The surface covered by the binder was built from helices and their connecting loops, with hydrophobic side chains set among charges of both signs. It belonged to an Rrf2 family transcriptional regulator from Gammaproteobacteria, and the binder was a helical miniprotein of 68 residues.

Target sequence: MQIAKSTDYALRVLIYAFSKQRELVTQQEIADFFDISREHLRKIVHELAKGGFLVTRRGKNGGIALARHASEINVAEVVMLFETKAALIDCDGMACVLSSNCRLRSVFNEADRSFMQTLAKYSLADIVNDSTQRLIFA

Starting binder sequence: SRENYEYFRDNQAALFRVMRDAGFTEEQMLTFRDIILNTEEGRDLLDFSDDATDEEKLDIARRILALQ

The structures and binding effects described here, however believable, were all computed and never measured. At the start, the binder's first helix lay along target H46, E47, K50 and L81, while its second ran past target E77, M80, D112 and R113. Each round made replacements in the working design, the best binder found up to that point.

In round 1, introducing R20→E, R43→D and L46→V was predicted to lower binding sharply. Binder R20, on the first helix, had formed a salt bridge with target E77, hydrogen-bonded to the backbone of G51 and rested against F53 and R68. Binder R43, on the third helix, had touched target L88 and C91, and binder L46 had grazed L88. The variant could not be placed reliably. An acid facing target E77 was a plausible cause, but the three changes were not separated.

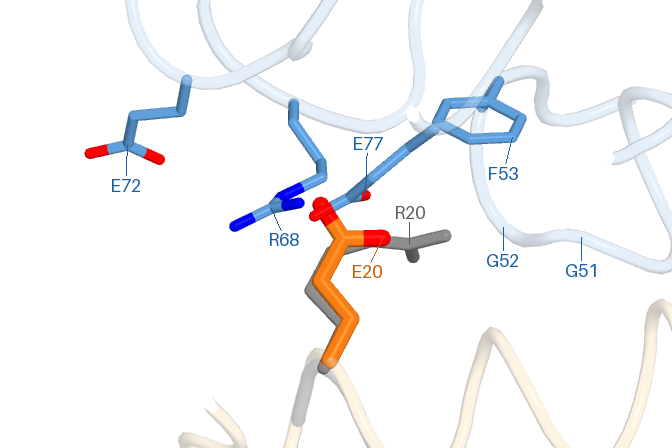
R20→E overlaid on the earlier pose near target G51, F53, R68 and E77, with the old side chain gray, the new one orange and target residues blue. The close-ups each come from a single predicted structure, whose polar contacts are dashed; the discussion ignores those that don't recur across predictions.

Round 2 tried R20→G alone, and it came out far behind the working design in the prediction. No dependable binding position emerged. Glycine offers neither reach nor charge and tends to loosen helices, so the loss could have reflected both missing contacts and a less stable first helix.

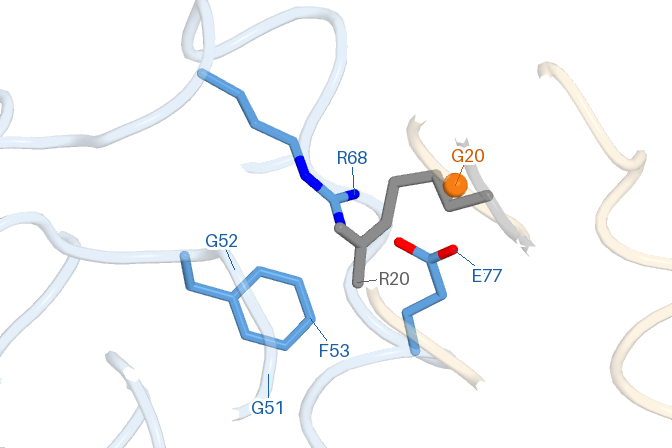
R20→G beside target G51, F53, R68 and E77.

The round 3 variant, with F8→M, E27→R and N38→I, was expected to bind far less avidly than the working design. Binder F8 had only brushed target L88. On the second helix, E27 had paired with target R113 and hydrogen-bonded to Q117, and N38 had hydrogen-bonded to target N109. The new complex was too uncertain to interpret, although putting an arginine opposite target R113 may have contributed.

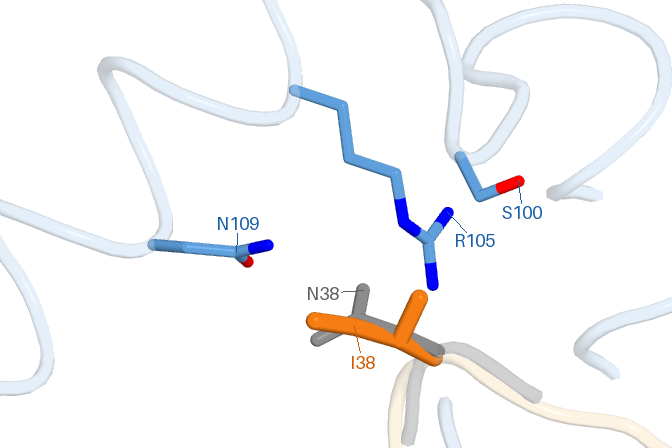
N38→I overlaid on the earlier pose, near target R105 and N109.

When D10→E, N38→Q and E40→W were introduced in round 4, modelled binding was essentially unchanged. The longer acid at binder position 10 exchanged a hydrogen bond with target H46 for a salt bridge with K50. Binder Q38 touched target N109 without the former hydrogen bond, and W40 reached target C91. Gains and losses may have cancelled, and the starting binder remained the working design.

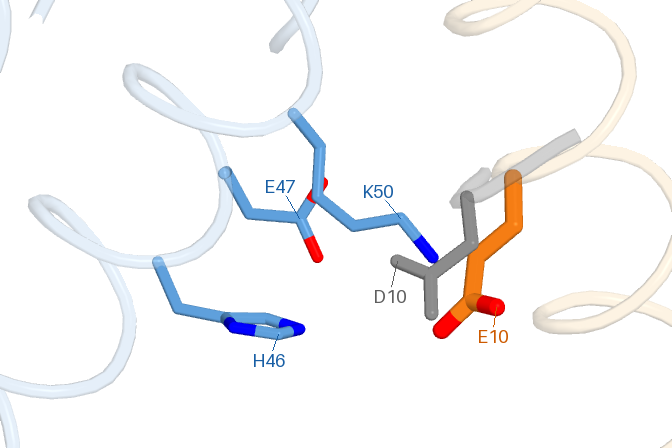
D10→E with target H46, E47 and K50.

Round 5 concerned R33→F, which hurt predicted binding. Binder R33, on the second helix, had lain against target M80 and T84 while its charged tip paired with D112. Phenylalanine could supply hydrophobic surface but no salt bridge, which may explain why the variant had no convincing placement.

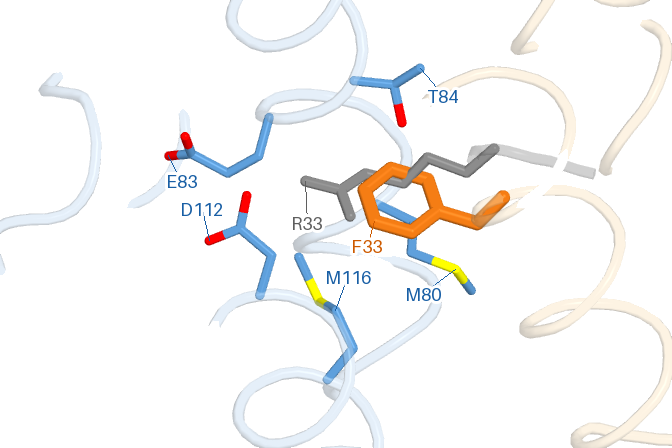
R33→F among target M80, T84, D112 and M116.

With E26→A in round 6, computed affinity stayed about where it was. Binder E26, early in the second helix, had rested on target N74 and E77, uncomfortably close to the latter's negative charge. Alanine merely grazed target A120. Relief from repulsion perhaps offset the lost packing, and the replacement was not kept.

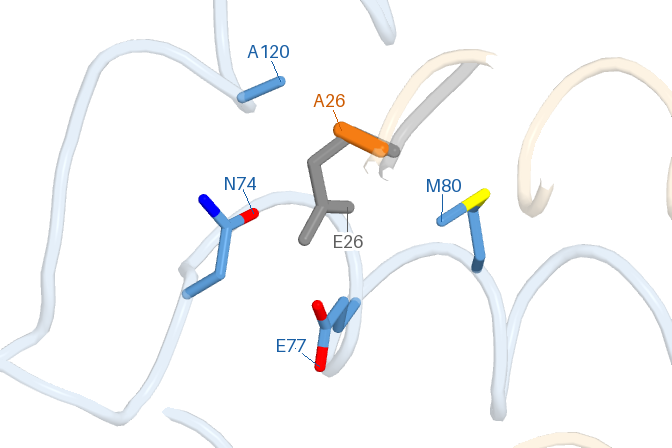
E26→A near target N74, E77 and A120.

Introducing F16→Y and L37→A in round 7 raised predicted binding, and both entered the working design. Binder F16, on the first helix, had contacted target M80 and L81, and tyrosine retained M80. Late in the second helix, binder L37 had touched target T84 and A87, whereas alanine met K85 and made a backbone hydrogen bond to R105. The smaller residue may have allowed a closer approach, but neither replacement was tested alone.

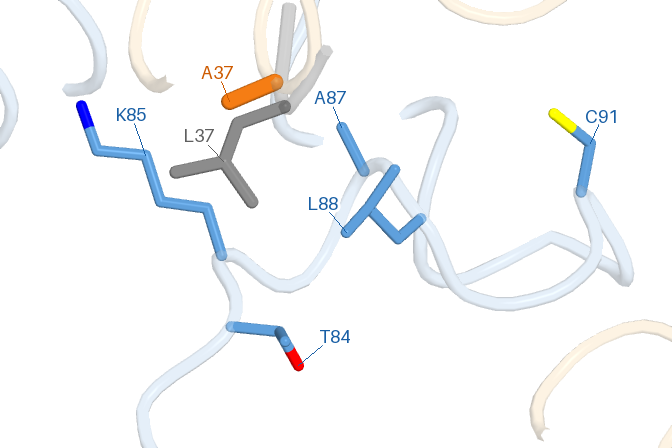
L37→A near target T84, K85 and A87.

Tested together in round 8, R9→H, R20→K and L46→Y fell behind the working design in the calculation. Binder H9 lacked the salt bridge that R9 had made with target E47, and position 46 had no stable contact before or after. Binder K20 still paired with target E77 but lost the G51 hydrogen bond and the packing against F53 and R68. Positive charge alone apparently could not reproduce the contacts of arginine's broad guanidinium group.

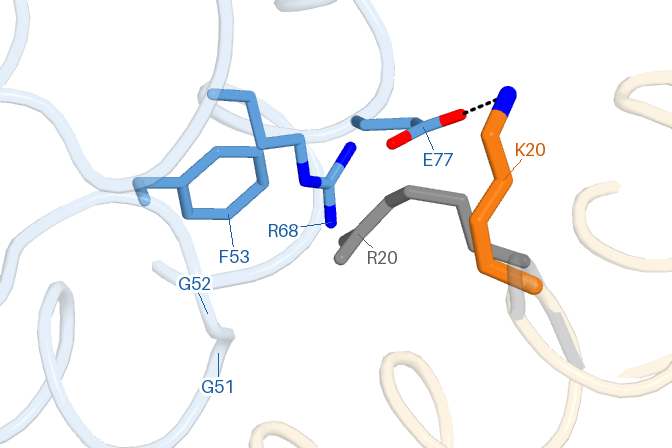
R20→K beside target G51, F53, R68 and E77.

The E27→D variant of round 9 was likely to bind about as well as the working design. The shorter acid preserved the salt bridge and backbone hydrogen bond to target R113 while giving up the bond to Q117. This suggested that R113 was the more important partner. E27 stayed in the working design.

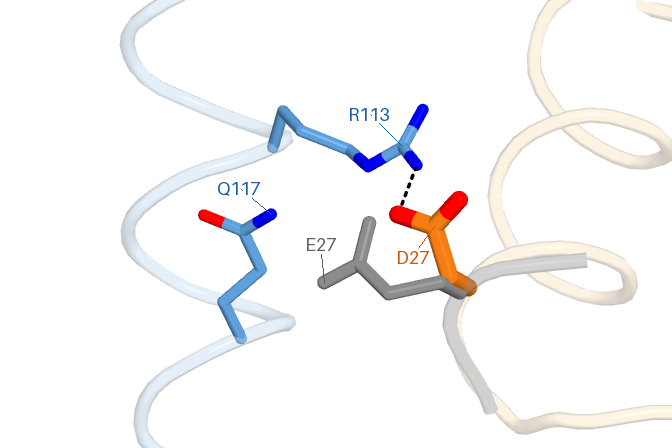
E27→D with target R113 and Q117.

When A13→R and Y16→F were introduced in round 10, predicted binding weakened. Binder A13, on the first helix, had sat against target K50. Arginine instead formed a salt bridge with target E47 and hydrogen-bonded to the backbone of L81, while binder F16 still touched target M80. Elsewhere, binder R20 lost target F53, and binder E27 lost its backbone bond to target R113. Attractive new contacts seemed to have come at the expense of established ones.

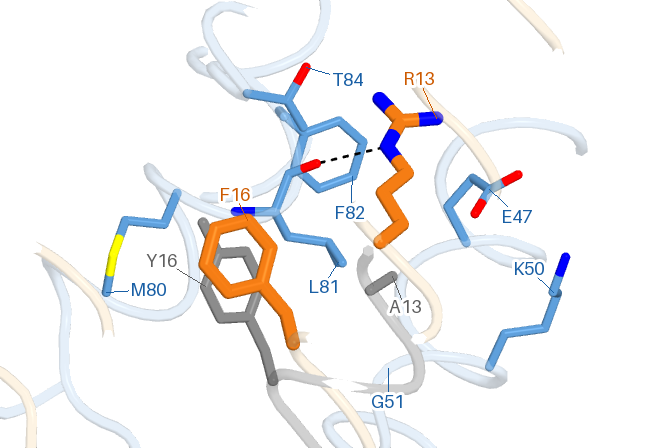
A13→R and Y16→F near target E47, K50, M80 and L81.

Round 11 brought Y16→W, which badly hurt modelled binding. Binder Y16 had rested on target M80, but the tryptophan variant found no trustworthy position. A site that had accommodated phenylalanine and tyrosine was perhaps too tight for a double ring.

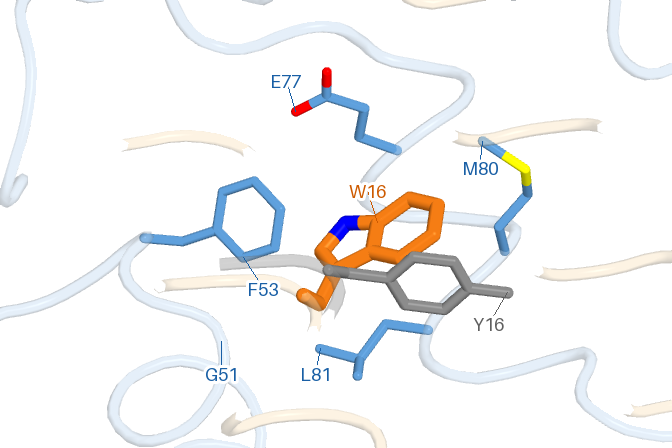
Y16→W near target F53, E77, M80 and L81.

With A14→S in round 12, computed affinity increased, and the serine was carried forward. Both alanine and serine at this first-helix position made only glancing contact with target K50. A hydroxyl is reasonable company for lysine, but the contacts did not explain the gain.

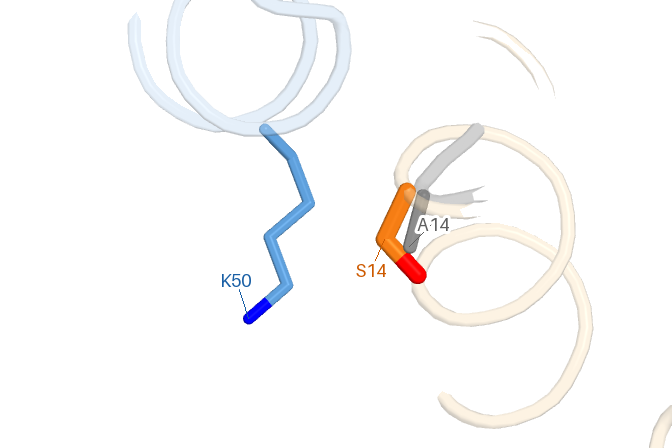
A14→S beside target K50.

Introducing R20→V in round 13 was predicted to lower binding greatly. Short, branched valine could neither pair with target E77 nor offer a side-chain hydrogen bond to G51, and the complex could not be modelled with confidence. Together with the glycine result, this pointed to a need for arginine's long, polar side chain.

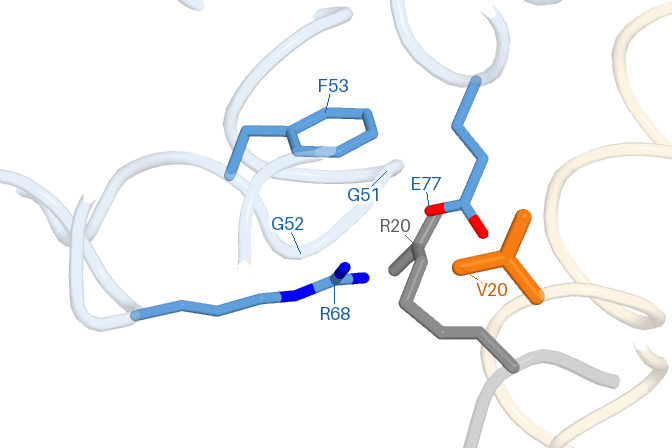
R20→V beside target G51, F53, R68 and E77.

In round 14, the combination of S14→W, M29→I and N38→W came out far behind the working design in the prediction. Binder S14 had lightly touched target K50, binder M29 had lain against target E77 and M80, and binder N38 had skimmed target R105 and N109. No reliable arrangement remained. Bulky rings may have crowded the interface edges, though the branched isoleucine could also have been responsible.

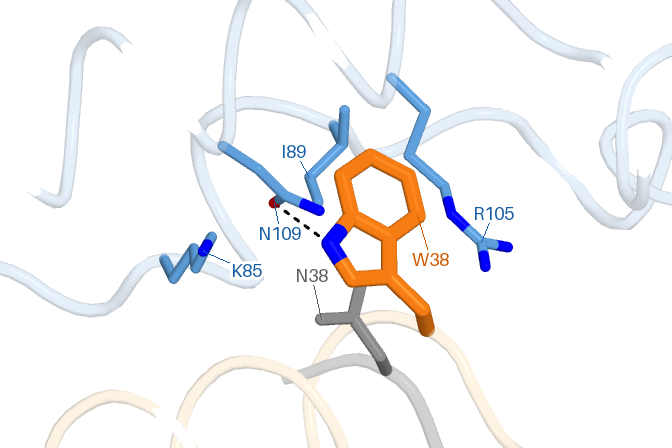
N38→W near target K85, R105 and N109.

The round 15 variant, carrying A13→S and Y16→F, was expected to bind much less avidly than the working design. Binder S13 kept alanine's contacts with target K50 and L81 and added a hydrogen bond to E47, and binder F16 stayed on target M80. Elsewhere, binder D10 lost its packing against target H46, and binder R33 came near the like-charged target K85. These modest shifts hardly explained so large a drop. As in round 10, the effect of position 13 could not be separated from the loss of tyrosine.

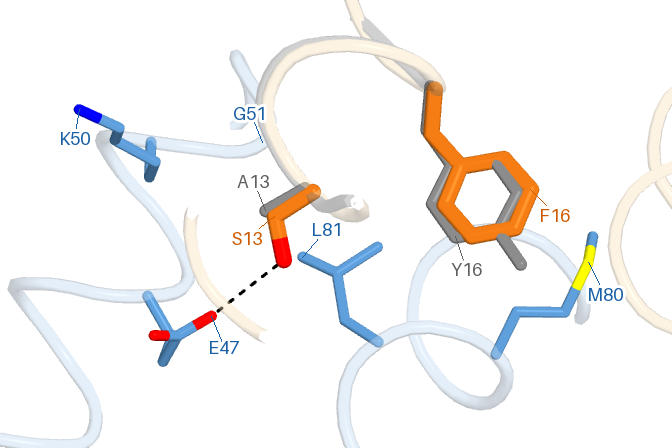
A13→S and Y16→F near target E47, K50, M80 and L81.

When Y16→W, R20→Y and E27→P were introduced in round 16, modelled binding was severely weakened. No credible complex formed. Tryptophan had already fared poorly alone, tyrosine lacked the charge to pair with target E77, and proline removed the acid facing target R113. Any of these might have sufficed.

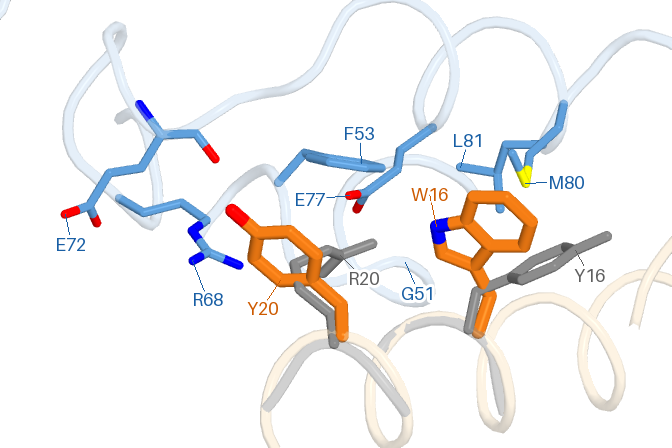
R20→Y and Y16→W overlaid on the earlier pose, near target F53, E77, M80 and L81.

Round 17 combined R20→Q, E26→D and R33→T, which hurt predicted binding. The binder settled in a different position. Its Q20 and D26, at positions that had contacted target E77, now only grazed the area around target K50, and its T33 hydrogen-bonded to target H46, where arginine had paired with D112. Removing both arginines probably released the anchors of the original arrangement.

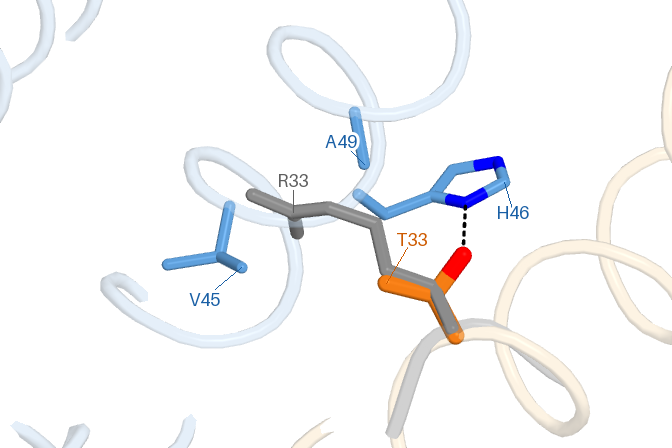
R33→T with the old binder overlaid on the new pose, near target V45, H46 and A49.

With S14→E, E26→M and A37→L in round 18, computed affinity increased, and all three joined the working design. Binder E14 turned a faint contact with target K50 into a salt bridge. Binder M26 retained target N74, E77 and A120, added A76 and removed the repulsion with E77. Unlike the earlier alanine, it shed the charge while still covering the surface. Restored binder L37 touched target T84 in place of K85. The improvement belonged to the set, with individual shares unknown.

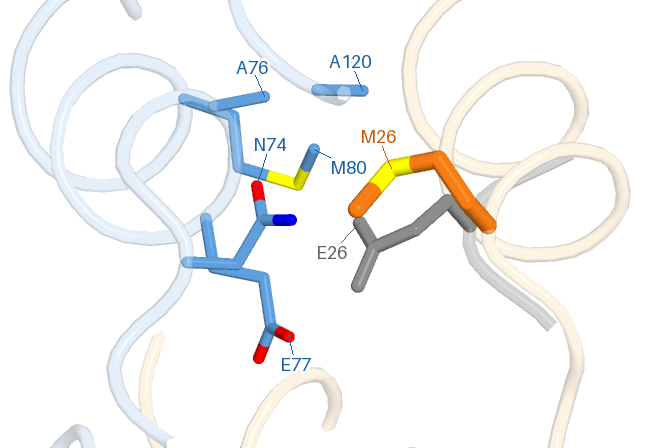
E26→M among target N74, A76, E77 and A120.

Introducing Y16→R, R17→Q and D34→F in round 19 lowered predicted binding steeply. Binder R16 hydrogen-bonded to the backbone of target M80 but lost L81. Binder Q17 only skimmed target G51 and G52, where arginine had lain closely, and binder F34 touched target R113 without the former salt bridge. Binder A13 also lost target K50 and L81. Looser packing and the missing charge pair probably both contributed.

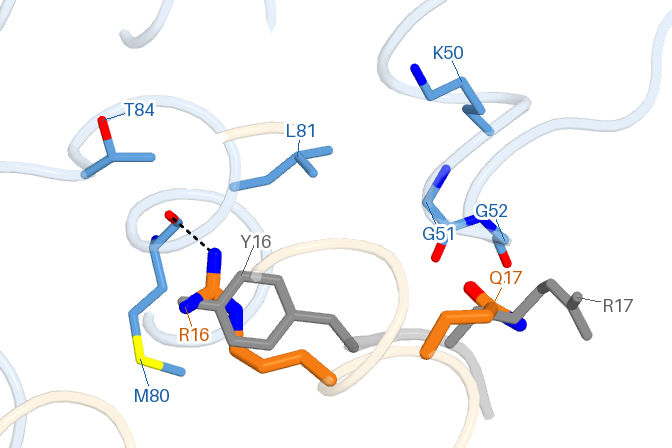
R17→Q and Y16→R near target G51, G52, M80 and L81.

The best design overall came from round 18. It differed from the start by A14→E, F16→Y and E26→M, and was predicted to bind far better, with a confidently modelled interface.

Final binder sequence: SRENYEYFRDNQAELYRVMRDAGFTMEQMLTFRDIILNTEEGRDLLDFSDDATDEEKLDIARRILALQ

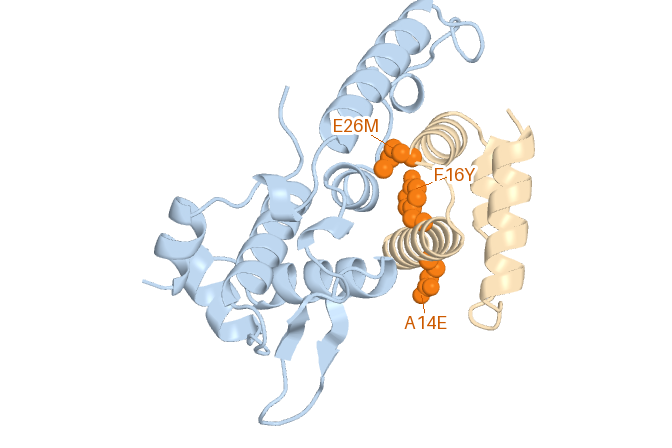
The final complex, with the target pale blue, the binder pale orange and side chains differing from the start as orange spheres.

For this target, the predictions favored a binder anchored by arginine at position 20, reaching target G51, F53 and E77, and at position 33, lying across target M80 to pair with D112. Acids at binder positions 27 and 34 complemented target R113, with either length tolerated at 27. Hydrophobic contact came from tyrosine at 16 against target M80 and L81, and leucine at 30 against target M116 and Q117. On evidence from combined replacements, the predictions also favored alanine at binder position 13, glutamate at 14 facing target K50, arginine at 17 over target G51 and G52, and methionine at 26 beside target E77. They argued against replacing either anchoring arginine, placing tryptophan at 16 or, less certainly, removing the acids opposite target R113.